# Fitting an antibody to a mixed nonpolar and charged site on a STAS domain

The site poses a problem of mixed chemistry. Its helices and loops present leucine, valine and phenylalanine side chains alongside arginines and acidic residues. A binder has to cover the nonpolar surface without stranding those charges away from water or a polar partner.

The target is a STAS domain-containing protein from an unclassified Amycolatopsis, and the binder is an antibody Fv. All structures and binding effects described here are computer predictions, with no bench measurement behind them.

Target sequence: MARSFKNIDTSGRSSLAVETRHPRPGQALVMVGGEVDLATAPRLADEVNALCRTPHHSVVVDLSGVNFLSVRGIAVLLSLQRHCREASTELSLIFSPAVRRILERLDSSEFFATSELLRPAPMRTGPSCRA

Starting Fv: VH: QVQLQESGAELVRPGASVKLSCKASGYDITEYTMNWVKQRPGQGLEWIGNIYPSDGDTNYNQKFKDKATLTVDKSSNTAYIQLSSPTSEDSAVYYCTRGLVVHPYWGQGTTLTVSA VL: DIQLTQSPALMSASPGEKVTMTCSASSSVDAIYWYQQKPRSSPKPWIYLTDNLESGVPARFSGSGSGTSYSLTISSMEAEDAATYYCQQLYGYYLTFGGGTKLELK

Modelled complex:
């Protein structure tokens, strides 16, 4: 299930871009940009649902280009996480700083603790002996 | 495992301030919002307010702004609700519940009776 | 302030019947949460974020809706489903509960 980029302009104030790539068999990469809000979250849900109709070993959802995530958007991500868990698909989520801040303010960071791809800060710390 | 253990039933006279507690175990109380909910006998659920214990930030239902005060003691992992000048309208079960978006945990409830 | 209106306030269903109850919001909300409460018990989280069942909730339950109109459905009533159901919304950090729907076994 490969889909080209989708750009959604629902109000002139928010837009959503979603691109799904399949770098190799059994892998999906979903690139998301813009705002995931009440108006655009259904489009993200449609893309995610279409993705879930095909078996995958791993799915990466890259939200690094997302600058707003509503509660409706959190719901879409949780639904994906539940599907992947049930299908034994490895899910990785990459959050932008803005999304991470929103999740912290909504007591929601822990929902994604097992799926969030944690990236060490490159070149900031180097090899470290800290425990 | 997360548990919220509330204080035992209270019987107070009108006007005597009362403080109910909710002790959290299985997690650090500073990590999540704590809500308080009121339920009068035979009636529905009414949100009183919440507190984010990390910084003490509070949000109140306007109906309870002058009635309830929410606090936290981080060292004992315990949240509190204090009710000022109780009347018979304050007789209810008071629940604490953790979280805003998913996986809320509920205490067992504390029955408060305000009688003359 | 967002108000939630649950309908009906009271309903009955026989075993095997499909049950649908509604929660209407005074303005658009992102999601609705549902709680089940039986007599002498605390409310139990039942459905979160509109359509996600809490752990242990039977598959005969479902939630749906968007905007201002939401529902909880039981595909086939069972005796243990008799309870009061409350809807709840979150706006910013503020919660609002609906008035409840009492579901009785007929």
């Amino acid at each position: 299930m490969a889909r080209s980029f989708k750009n959604i302009d629902t109000s002139g104030r928010s837009s959503l871009a979603v691109e799904t790539r399949h770098p190799r068999p059994g892998q999906a990469l979903v690139m998301v940009g813009g705002e995931v809000d009440l108006a655009t979250a259904p489009r993200l849900a449609d893309e995610v649902n279409a993705l879930c109709r095909t078996p995958h070993h791993s799915v990466v959802v890259d939200l690094s280009g997302v600058n707003f995530l509503s509660v409706r958007g959190i719901a879409v991500l949780l639904s994906l996480q539940r599907h992947c868990r049930e299908a034994s698909t490895e899910l990785s989520l990459i959050f932008s700083p803005a999304v991470r801040r929103i999740l912290e303010r909504l007591d929601s960071s822990e929902f994604f603790a097992t799926s969030e791809l944690l990236r060490p800060a490159p070149m900031r710390t180097g090899p470290s002996c800290r425990a | 495992q997360v548990q919220l253990q509330e204080s035992g039933a209270e019987l107070v006279r009108p006007g005597a301030s009362v403080k109910l507690s909710c002790k959290a175990s299985g997690y650090d109380i500073t990590e999540y919002t704590m809500n308080w909910v009121k339920q009068r006998p035979g009636q529905g659920l009414e949100w009183i307010g919440n507190i984010y214990p990390s910084d003490g930030d509070t949000n109140y239902n306007q109906k309870f702004k002058d009635k309830a005060t929410l606090t936290v003691d981080k060292s004992s992992n315990t949240a509190y609700i204090q009710l000022s000048s109780p009347t018979s309208e304050d007789s209810a079960v008071y629940y604490c519940t953790r979280g805003l978006v998913v996986h809320p945990y509920w205490g067992q409830g504390t029955t408060l009776t305000v009688s003359a | 302030d967002i108000q939630l209106t649950q309908s009906p306030a009271l309903m009955s269903a026989s075993p095997g019947e499909k049950v649908t109850m509604t929660c209407s919001a005074s303005s658009s909300v992102d999601a609705i949460y549902w709680y089940q409460q039986k007599p002498r018990s605390s409310p139990k989280p039942w459905i979160y974020l509109t359509d996600n069942l809490e752990s242990g909730v039977p598959a005969r339950f479902s939630g749906s809706g968007s905007g201002t109109s939401y529902s909880l459905t039981i595909s086939s009533m069972e005796a243990e489903d008799a309870a009061t159901y409350y809807c709840q919304q979150l706006y910013g950090y503020y919660l609002t509960f609906g008035g409840g729907t009492k579901l009785e076994l007929k």

Numbering runs sequentially along each chain rather than following an antibody scheme. Binder residues are labelled heavy-chain or light-chain. At the start, heavy-chain Y32 and T33 meet target D107, while the CDR-H3 loop lies against target L106 and F111. Light-chain D30 rests on target V71 and R72, and light-chain Y93 on target R105 and L106. Each design is built from the current lead and compared with it.

## 1. Heavy-chain Y32F / light-chain L49N

This pair is predicted to impair binding. In the starting design, heavy-chain Y32 in CDR-H1 lies against target D107, and light-chain L49 in CDR-L2 grazes target V71 and L78. The variant has no reliable pose, so its contacts cannot be read. Removing a hydroxyl near an acidic residue could be costly, as could placing an amide beside nonpolar helix residues. The starting design remains the current lead.

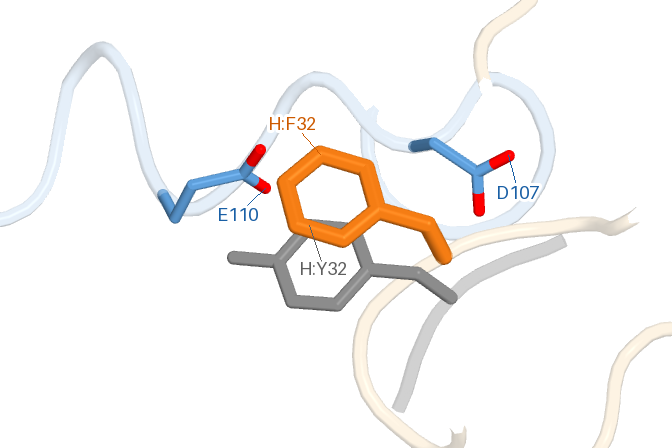
Heavy-chain Y32F near target D107 and E110, with the old side chain in gray, the new one in orange and target residues in blue. The close-ups each come from a single predicted structure, whose polar contacts are dashed; the text follows the consensus of the predictions, so the two can differ.

## 2. Light-chain S28Y

The model sees essentially no change in binding. Serine at this CDR-L1 position only brushes target L38, and tyrosine does the same. The ring apparently finds little extra surface to cover, and it is not kept.

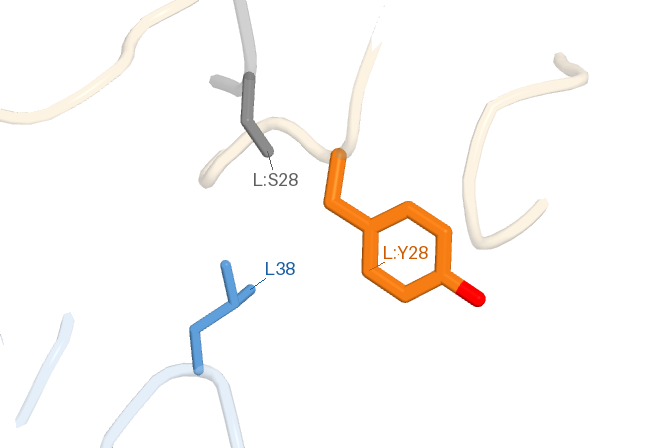
Light-chain S28Y beside target L38.

## 3. Light-chain G92M

G92M is predicted to stabilize the complex. The CDR-L3 glycine makes only glancing contact with target L106, whereas methionine reaches F68 in a target loop. A flexible, nonpolar side chain suits an aromatic neighbour and probably fills space that glycine leaves empty. Heavy-chain Y32 also gains a hydrogen bond to target E110, and heavy-chain D55 a salt bridge to target R101. This design becomes the current lead.

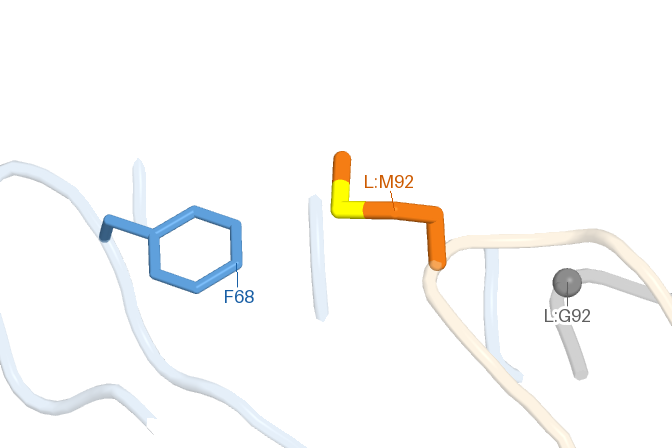
Light-chain G92M with target F68.

## 4. Light-chain S28W

Tryptophan here underperforms in silico. It sits more fully on target L38 than serine does, and light-chain L49 settles against target L78, but the bridge from heavy-chain D55 to target R101 disappears. Since tyrosine is neutral, the larger indole may be shifting the pose unfavorably. Added contact does not guarantee a better prediction, and serine stays.

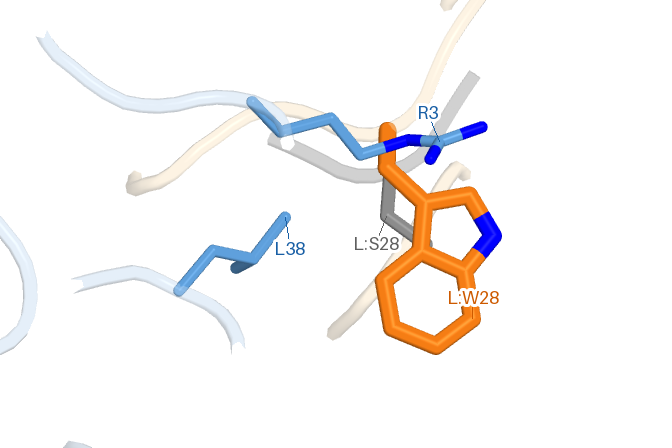
Light-chain S28W with target R3 and L38.

## 5. Heavy-chain S54K

By the model, this design is more likely to bind. Neither serine nor lysine holds a steady target contact from this CDR-H2 position. Heavy-chain T33 actually loses a hydrogen bond to the backbone of target R105, and heavy-chain D55 loses its bridge to target R101, so the contacts do not explain the gain. Attraction to nearby acidic residues is one possibility. S54K joins the current lead.

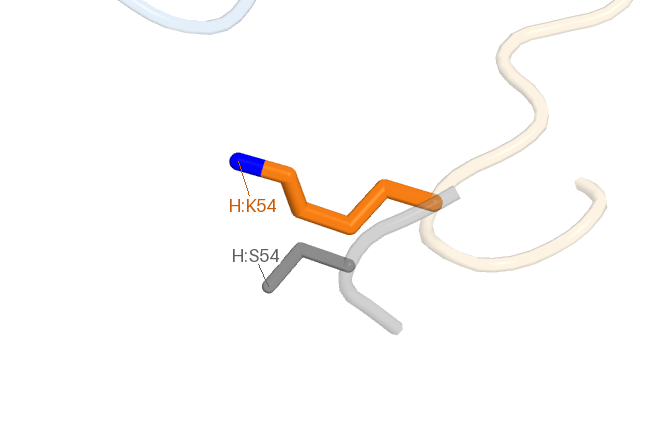
Heavy-chain S54K, with no target residue close enough to draw.

## 6. Light-chain D30N/Y93G

These substitutions are expected to hurt badly. In the current lead, light-chain D30 lies against target L38, V71 and R72, and light-chain Y93 covers target R105 and L106. The variant cannot be placed with confidence. It gives up both a negative charge near an arginine and an entire aromatic ring, and either loss could be responsible. Both are discarded.

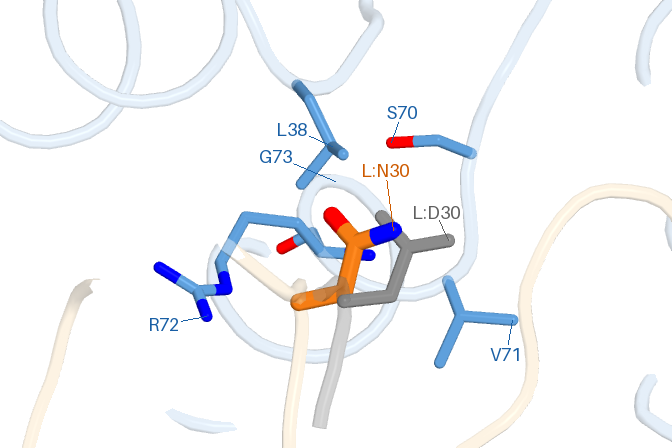
Light-chain D30N, laid onto the earlier design's pose, with target L38, S70, V71, R72 and G73.

## 7. Heavy-chain E31K

Predicted binding stays about level. Glutamate and lysine both just skim target D107 from CDR-H1, while light-chain L90 loses its contact with target V71. Tolerance of a full charge reversal suggests that this side chain mostly faces solvent. The current lead keeps glutamate.

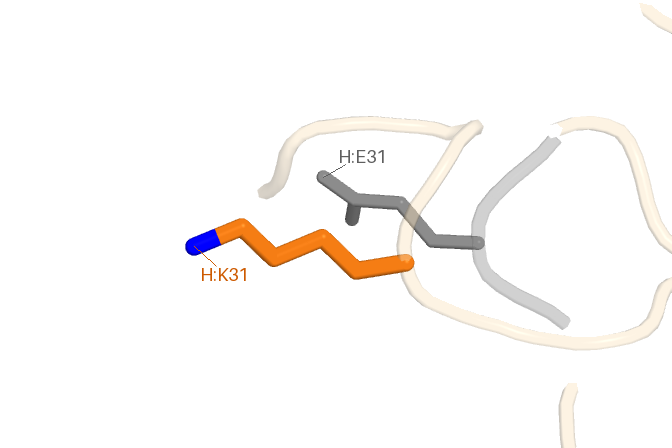
Heavy-chain E31K, with no target residue near enough to appear.

## 8. Heavy-chain V102F / light-chain A31V

Together these are predicted to improve binding. Heavy-chain F102 in CDR-H3 keeps the valine's contact with target F111, now offering an aromatic partner. In CDR-L1, light-chain A31 hardly reaches target V71, while valine presses against both V71 and R72. Each substitution plausibly buries more nonpolar helix surface, though their shares cannot be separated. Both are carried forward.

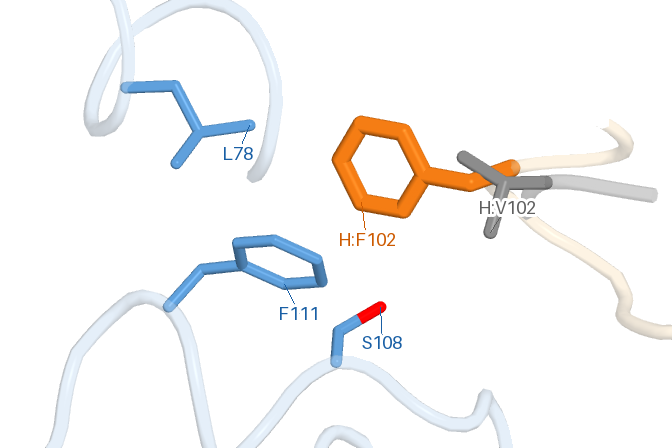
Heavy-chain V102F with target L78, S108 and F111.

## 9. Light-chain V29A

The smaller side chain leaves predicted binding about where it is. Valine in CDR-L1 grazes target L38, and alanine grazes L38 and R72. Neighbouring light-chain D30 loses a hydrogen bond to target S70 at no evident net cost. The position seems peripheral to the interface, and valine is retained.

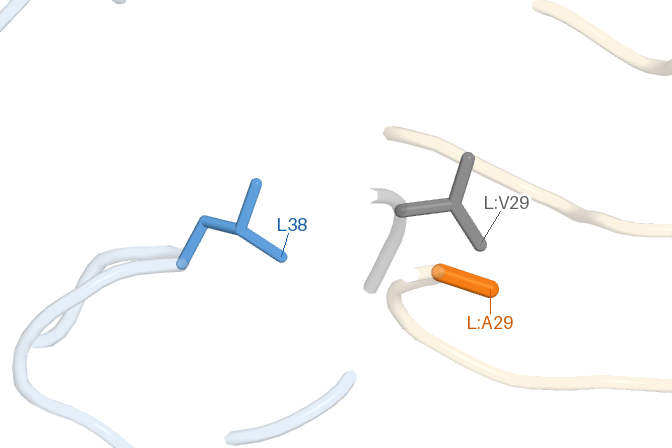
Light-chain V29A next to target L38.

## 10. Heavy-chain Y52I/F102S

The model rates this design less likely to bind. Heavy-chain Y52 in CDR-H2 lies against target R105 and heavy-chain F102 against target F111, but their replacements keep only marginal contact. Heavy-chain T33 loses a hydrogen bond to target R105, and heavy-chain K54, which bridges to target E104 in the current lead, lets go.

Heavy-chain D55 and light-chain Y93 make new polar contacts with target R105, and heavy-chain V101 meets target F111. These apparently cannot make up for removing two rings, and the pair is dropped.

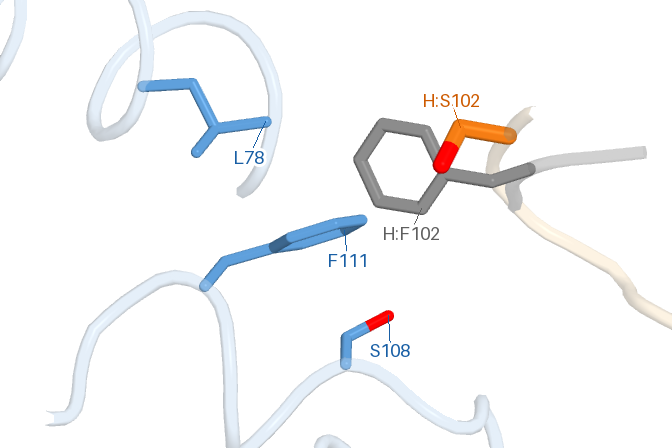
Heavy-chain F102S with target L78, S108 and F111.

## 11. Heavy-chain L100Y

On its own, L100Y is predicted to destabilize the complex. The CDR-H3 leucine rests on target L106, and tyrosine extends that contact to R105. Heavy-chain T33 loses hydrogen bonds to target R105 and D107, finding the R105 backbone instead, and light-chain V31 leaves target R72. New polar links, from heavy-chain D55 to target R105 and from the heavy-chain G99 backbone to target D107, do not rescue the design. Leucine probably fits this space better than a ring does, and it stays.

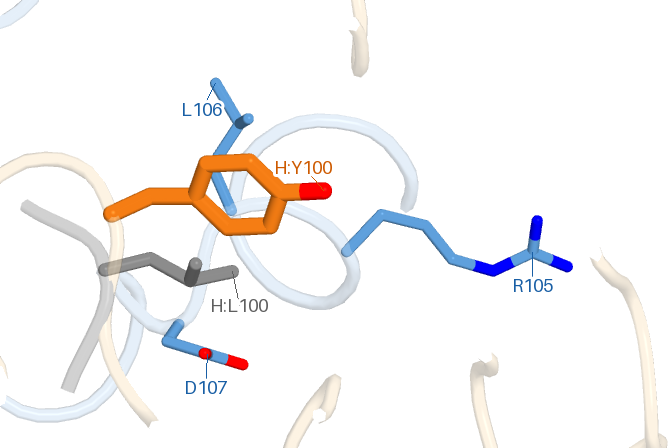
Heavy-chain L100Y with target R105, L106 and D107.

## 12. Heavy-chain Y52F / light-chain Y93I

In silico, this combination underperforms the current lead. Heavy-chain F52 keeps contact with target R105 and adds E104, but light-chain I93 scarcely reaches target R105 and L106, which tyrosine covers. Heavy-chain T33 and light-chain V31 shift as in design 11. A flat ring can lie along an arginine in a way that isoleucine cannot, making Y93I the likelier cause, though the hydroxyl lost from heavy-chain Y52 may matter too. Neither is kept.

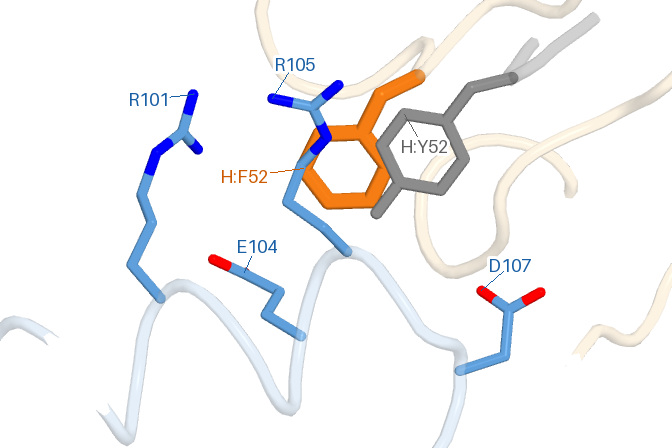
Heavy-chain Y52F with target R101, E104, R105 and D107.

## 13. Heavy-chain L100H / light-chain V31I

Binding is predicted to be impaired by this pair. Both positions keep their partners: heavy-chain H100 touches target L106, and light-chain I31 touches target V71 and R72. Heavy-chain T33 again trades its hydrogen bonds to target R105 and D107 for one to the R105 backbone. The resemblance to L100Y suggests that a polar ring fits poorly against L106, but the larger isoleucine could also contribute. The current lead is unchanged.

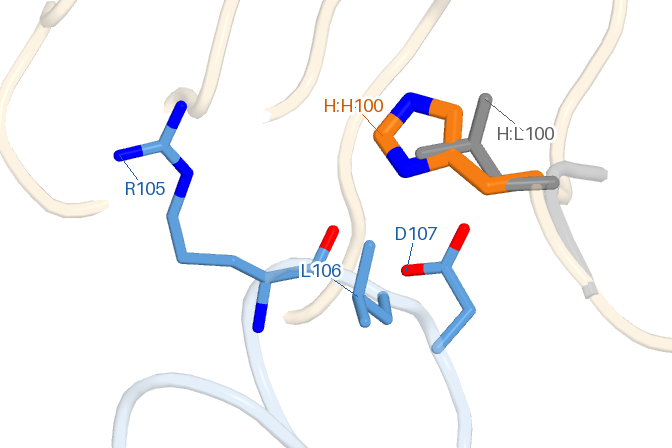
Heavy-chain L100H with target R105, L106 and D107.

## 14. Light-chain L90H

This single substitution is predicted to destabilize the complex severely. Leucine and histidine both contact target V71 from CDR-L3, but histidine brings polar nitrogens that a valine cannot satisfy. Heavy-chain T33 rearranges as before, and heavy-chain K54 loses its bridge to target E104, while heavy-chain D55 gains one to target R101. The likely lesson is that this spot needs an aliphatic side chain, so leucine remains.

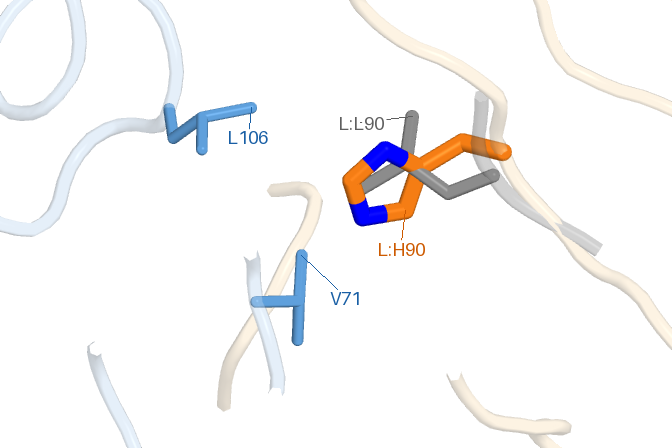
Light-chain L90H with target V71 and L106, with the old binder laid onto the new pose.

## 15. Heavy-chain E31V / light-chain Y93D

By the model, this design is far less likely to bind. Heavy-chain V31 skims target D107 just as glutamate does. Light-chain D93 forms a salt bridge with target R105 but gives up the tyrosine's packing on R105 and L106. Heavy-chain F102 and H103 gain contacts with target I74 and F111 respectively, while heavy-chain T33 and light-chain V31 shift as in design 11.

Because heavy-chain position 31 tolerates lysine, suspicion falls mainly on Y93D. An exposed salt bridge may be poor compensation for uncovering nonpolar surface. Both substitutions are set aside.

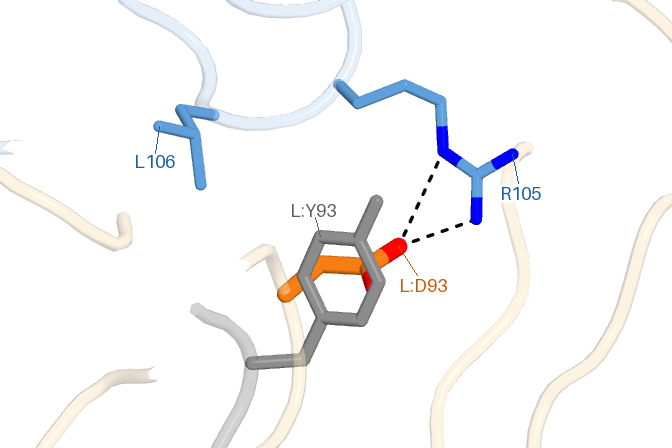
Light-chain Y93D with target R105 and L106.

## 16. Heavy-chain P104I / light-chain Y91G

This design outperforms the current lead in silico. Neither position, in CDR-H3 and CDR-L3 respectively, holds a steady target contact before or after. Instead, heavy-chain F102 spreads onto target I74 and S108, and the heavy-chain L100 backbone gains a hydrogen bond to target D107. Heavy-chain T33 releases target D107 and heavy-chain Y32 loses its bond to target E110, so losing those bonds cannot by itself explain a poorer prediction.

Removing a proline and introducing a glycine both loosen backbone constraints, which may let the loops seat better. Neither substitution can be credited alone, and both enter the current lead.

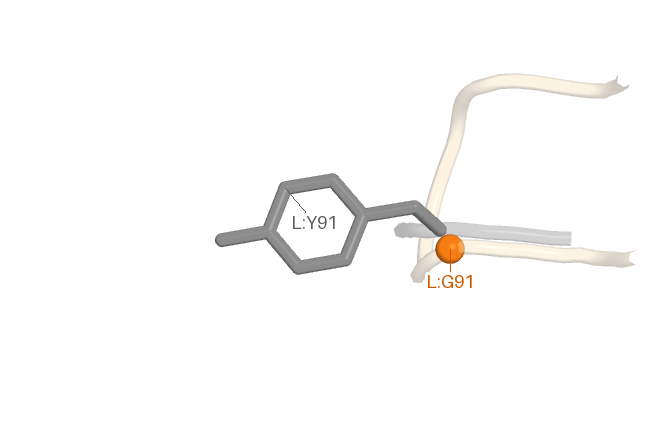
Light-chain Y91G, with no target residue within drawing distance.

## 17. Heavy-chain G99A / light-chain D30T

The model expects these substitutions to hurt greatly. In the current lead, heavy-chain G99 in CDR-H3 just reaches target D107, and light-chain D30 sits against target V71 and R72. No dependable pose emerges for the variant. An added methyl could crowd the loop, and threonine removes the charge near R72. Both designs that replace light-chain D30 lose a reliable pose, but each carries a second substitution. The pair is not adopted.

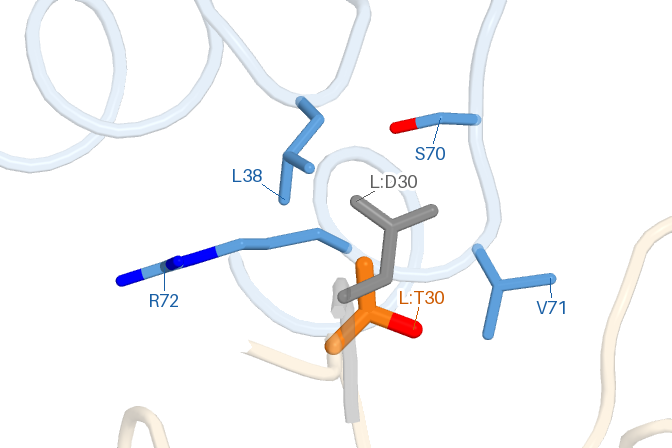
Light-chain D30T with target L38, S70, V71 and R72.

## What the target wants from a binder

Design 16 is the best overall, with a confidently modelled interface and far better predicted binding than the start. It carries heavy-chain S54K/V102F/P104I and light-chain A31V/Y91G/G92M.

Final Fv: VH: QVQLQESGAELVRPGASVKLSCKASGYDITEYTMNWVKQRPGQGLEWIGNIYPKDGDTNYNQKFKDKATLTVDKSSNTAYIQLSSPTSEDSAVYYCTRGLVFHIYWGQGTTLTVSA VL: DIQLTQSPALMSASPGEKVTMTCSASSSVDVIYWYQQKPRSSPKPWIYLTDNLESGVPARFSGSGSGTSYSLTISSMEAEDAATYYCQQLGMYYLTFGGGTKLELK

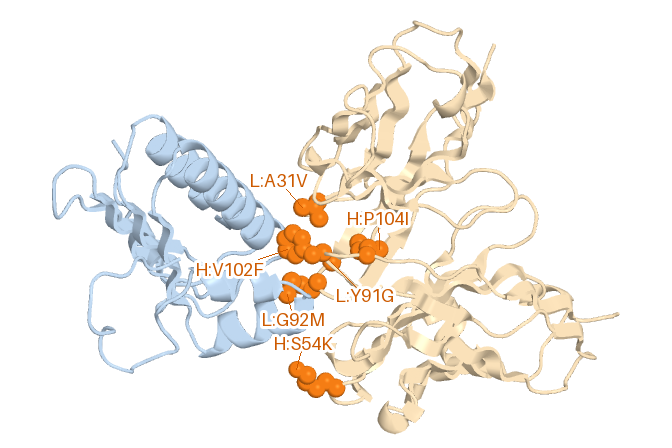
The whole final complex, with the target in pale blue, the binder in pale orange and side chains that differ from the start as orange spheres.

The predictions favor well-fitted nonpolar side chains across the centre of the site. Heavy-chain F102 covers target I74, L78, S108 and F111, and heavy-chain V101 meets target V71 and L106. Light-chain M92 reaches target F68, S70 and L106, while light-chain V31 and L90 close around target V71. The single-substitution evidence is clearest for methionine at light-chain 92 and for leucine at light-chain 90 and heavy-chain 100.

Around that core, the modelled interface gives charged residues suitable partners. Target R105 is flanked by the rings of heavy-chain Y52 and light-chain Y93, with a hydrogen bond from heavy-chain T33 and a salt bridge from heavy-chain D57. Target D107 bonds to the backbone of heavy-chain L100 and V101, and target R82 to light-chain Y48 and N52. Light-chain D30 lies against target R72 and appears worth keeping, although its role is never isolated.

The predictions also favor lysine at heavy-chain 54 and the pairing of heavy-chain I104 with light-chain G91, probably for indirect reasons. They disfavor polar rings at light-chain 90 and heavy-chain 100, tryptophan at light-chain 28, and designs that strip the aromatic cover from target R105 and L106, even when a salt bridge takes its place.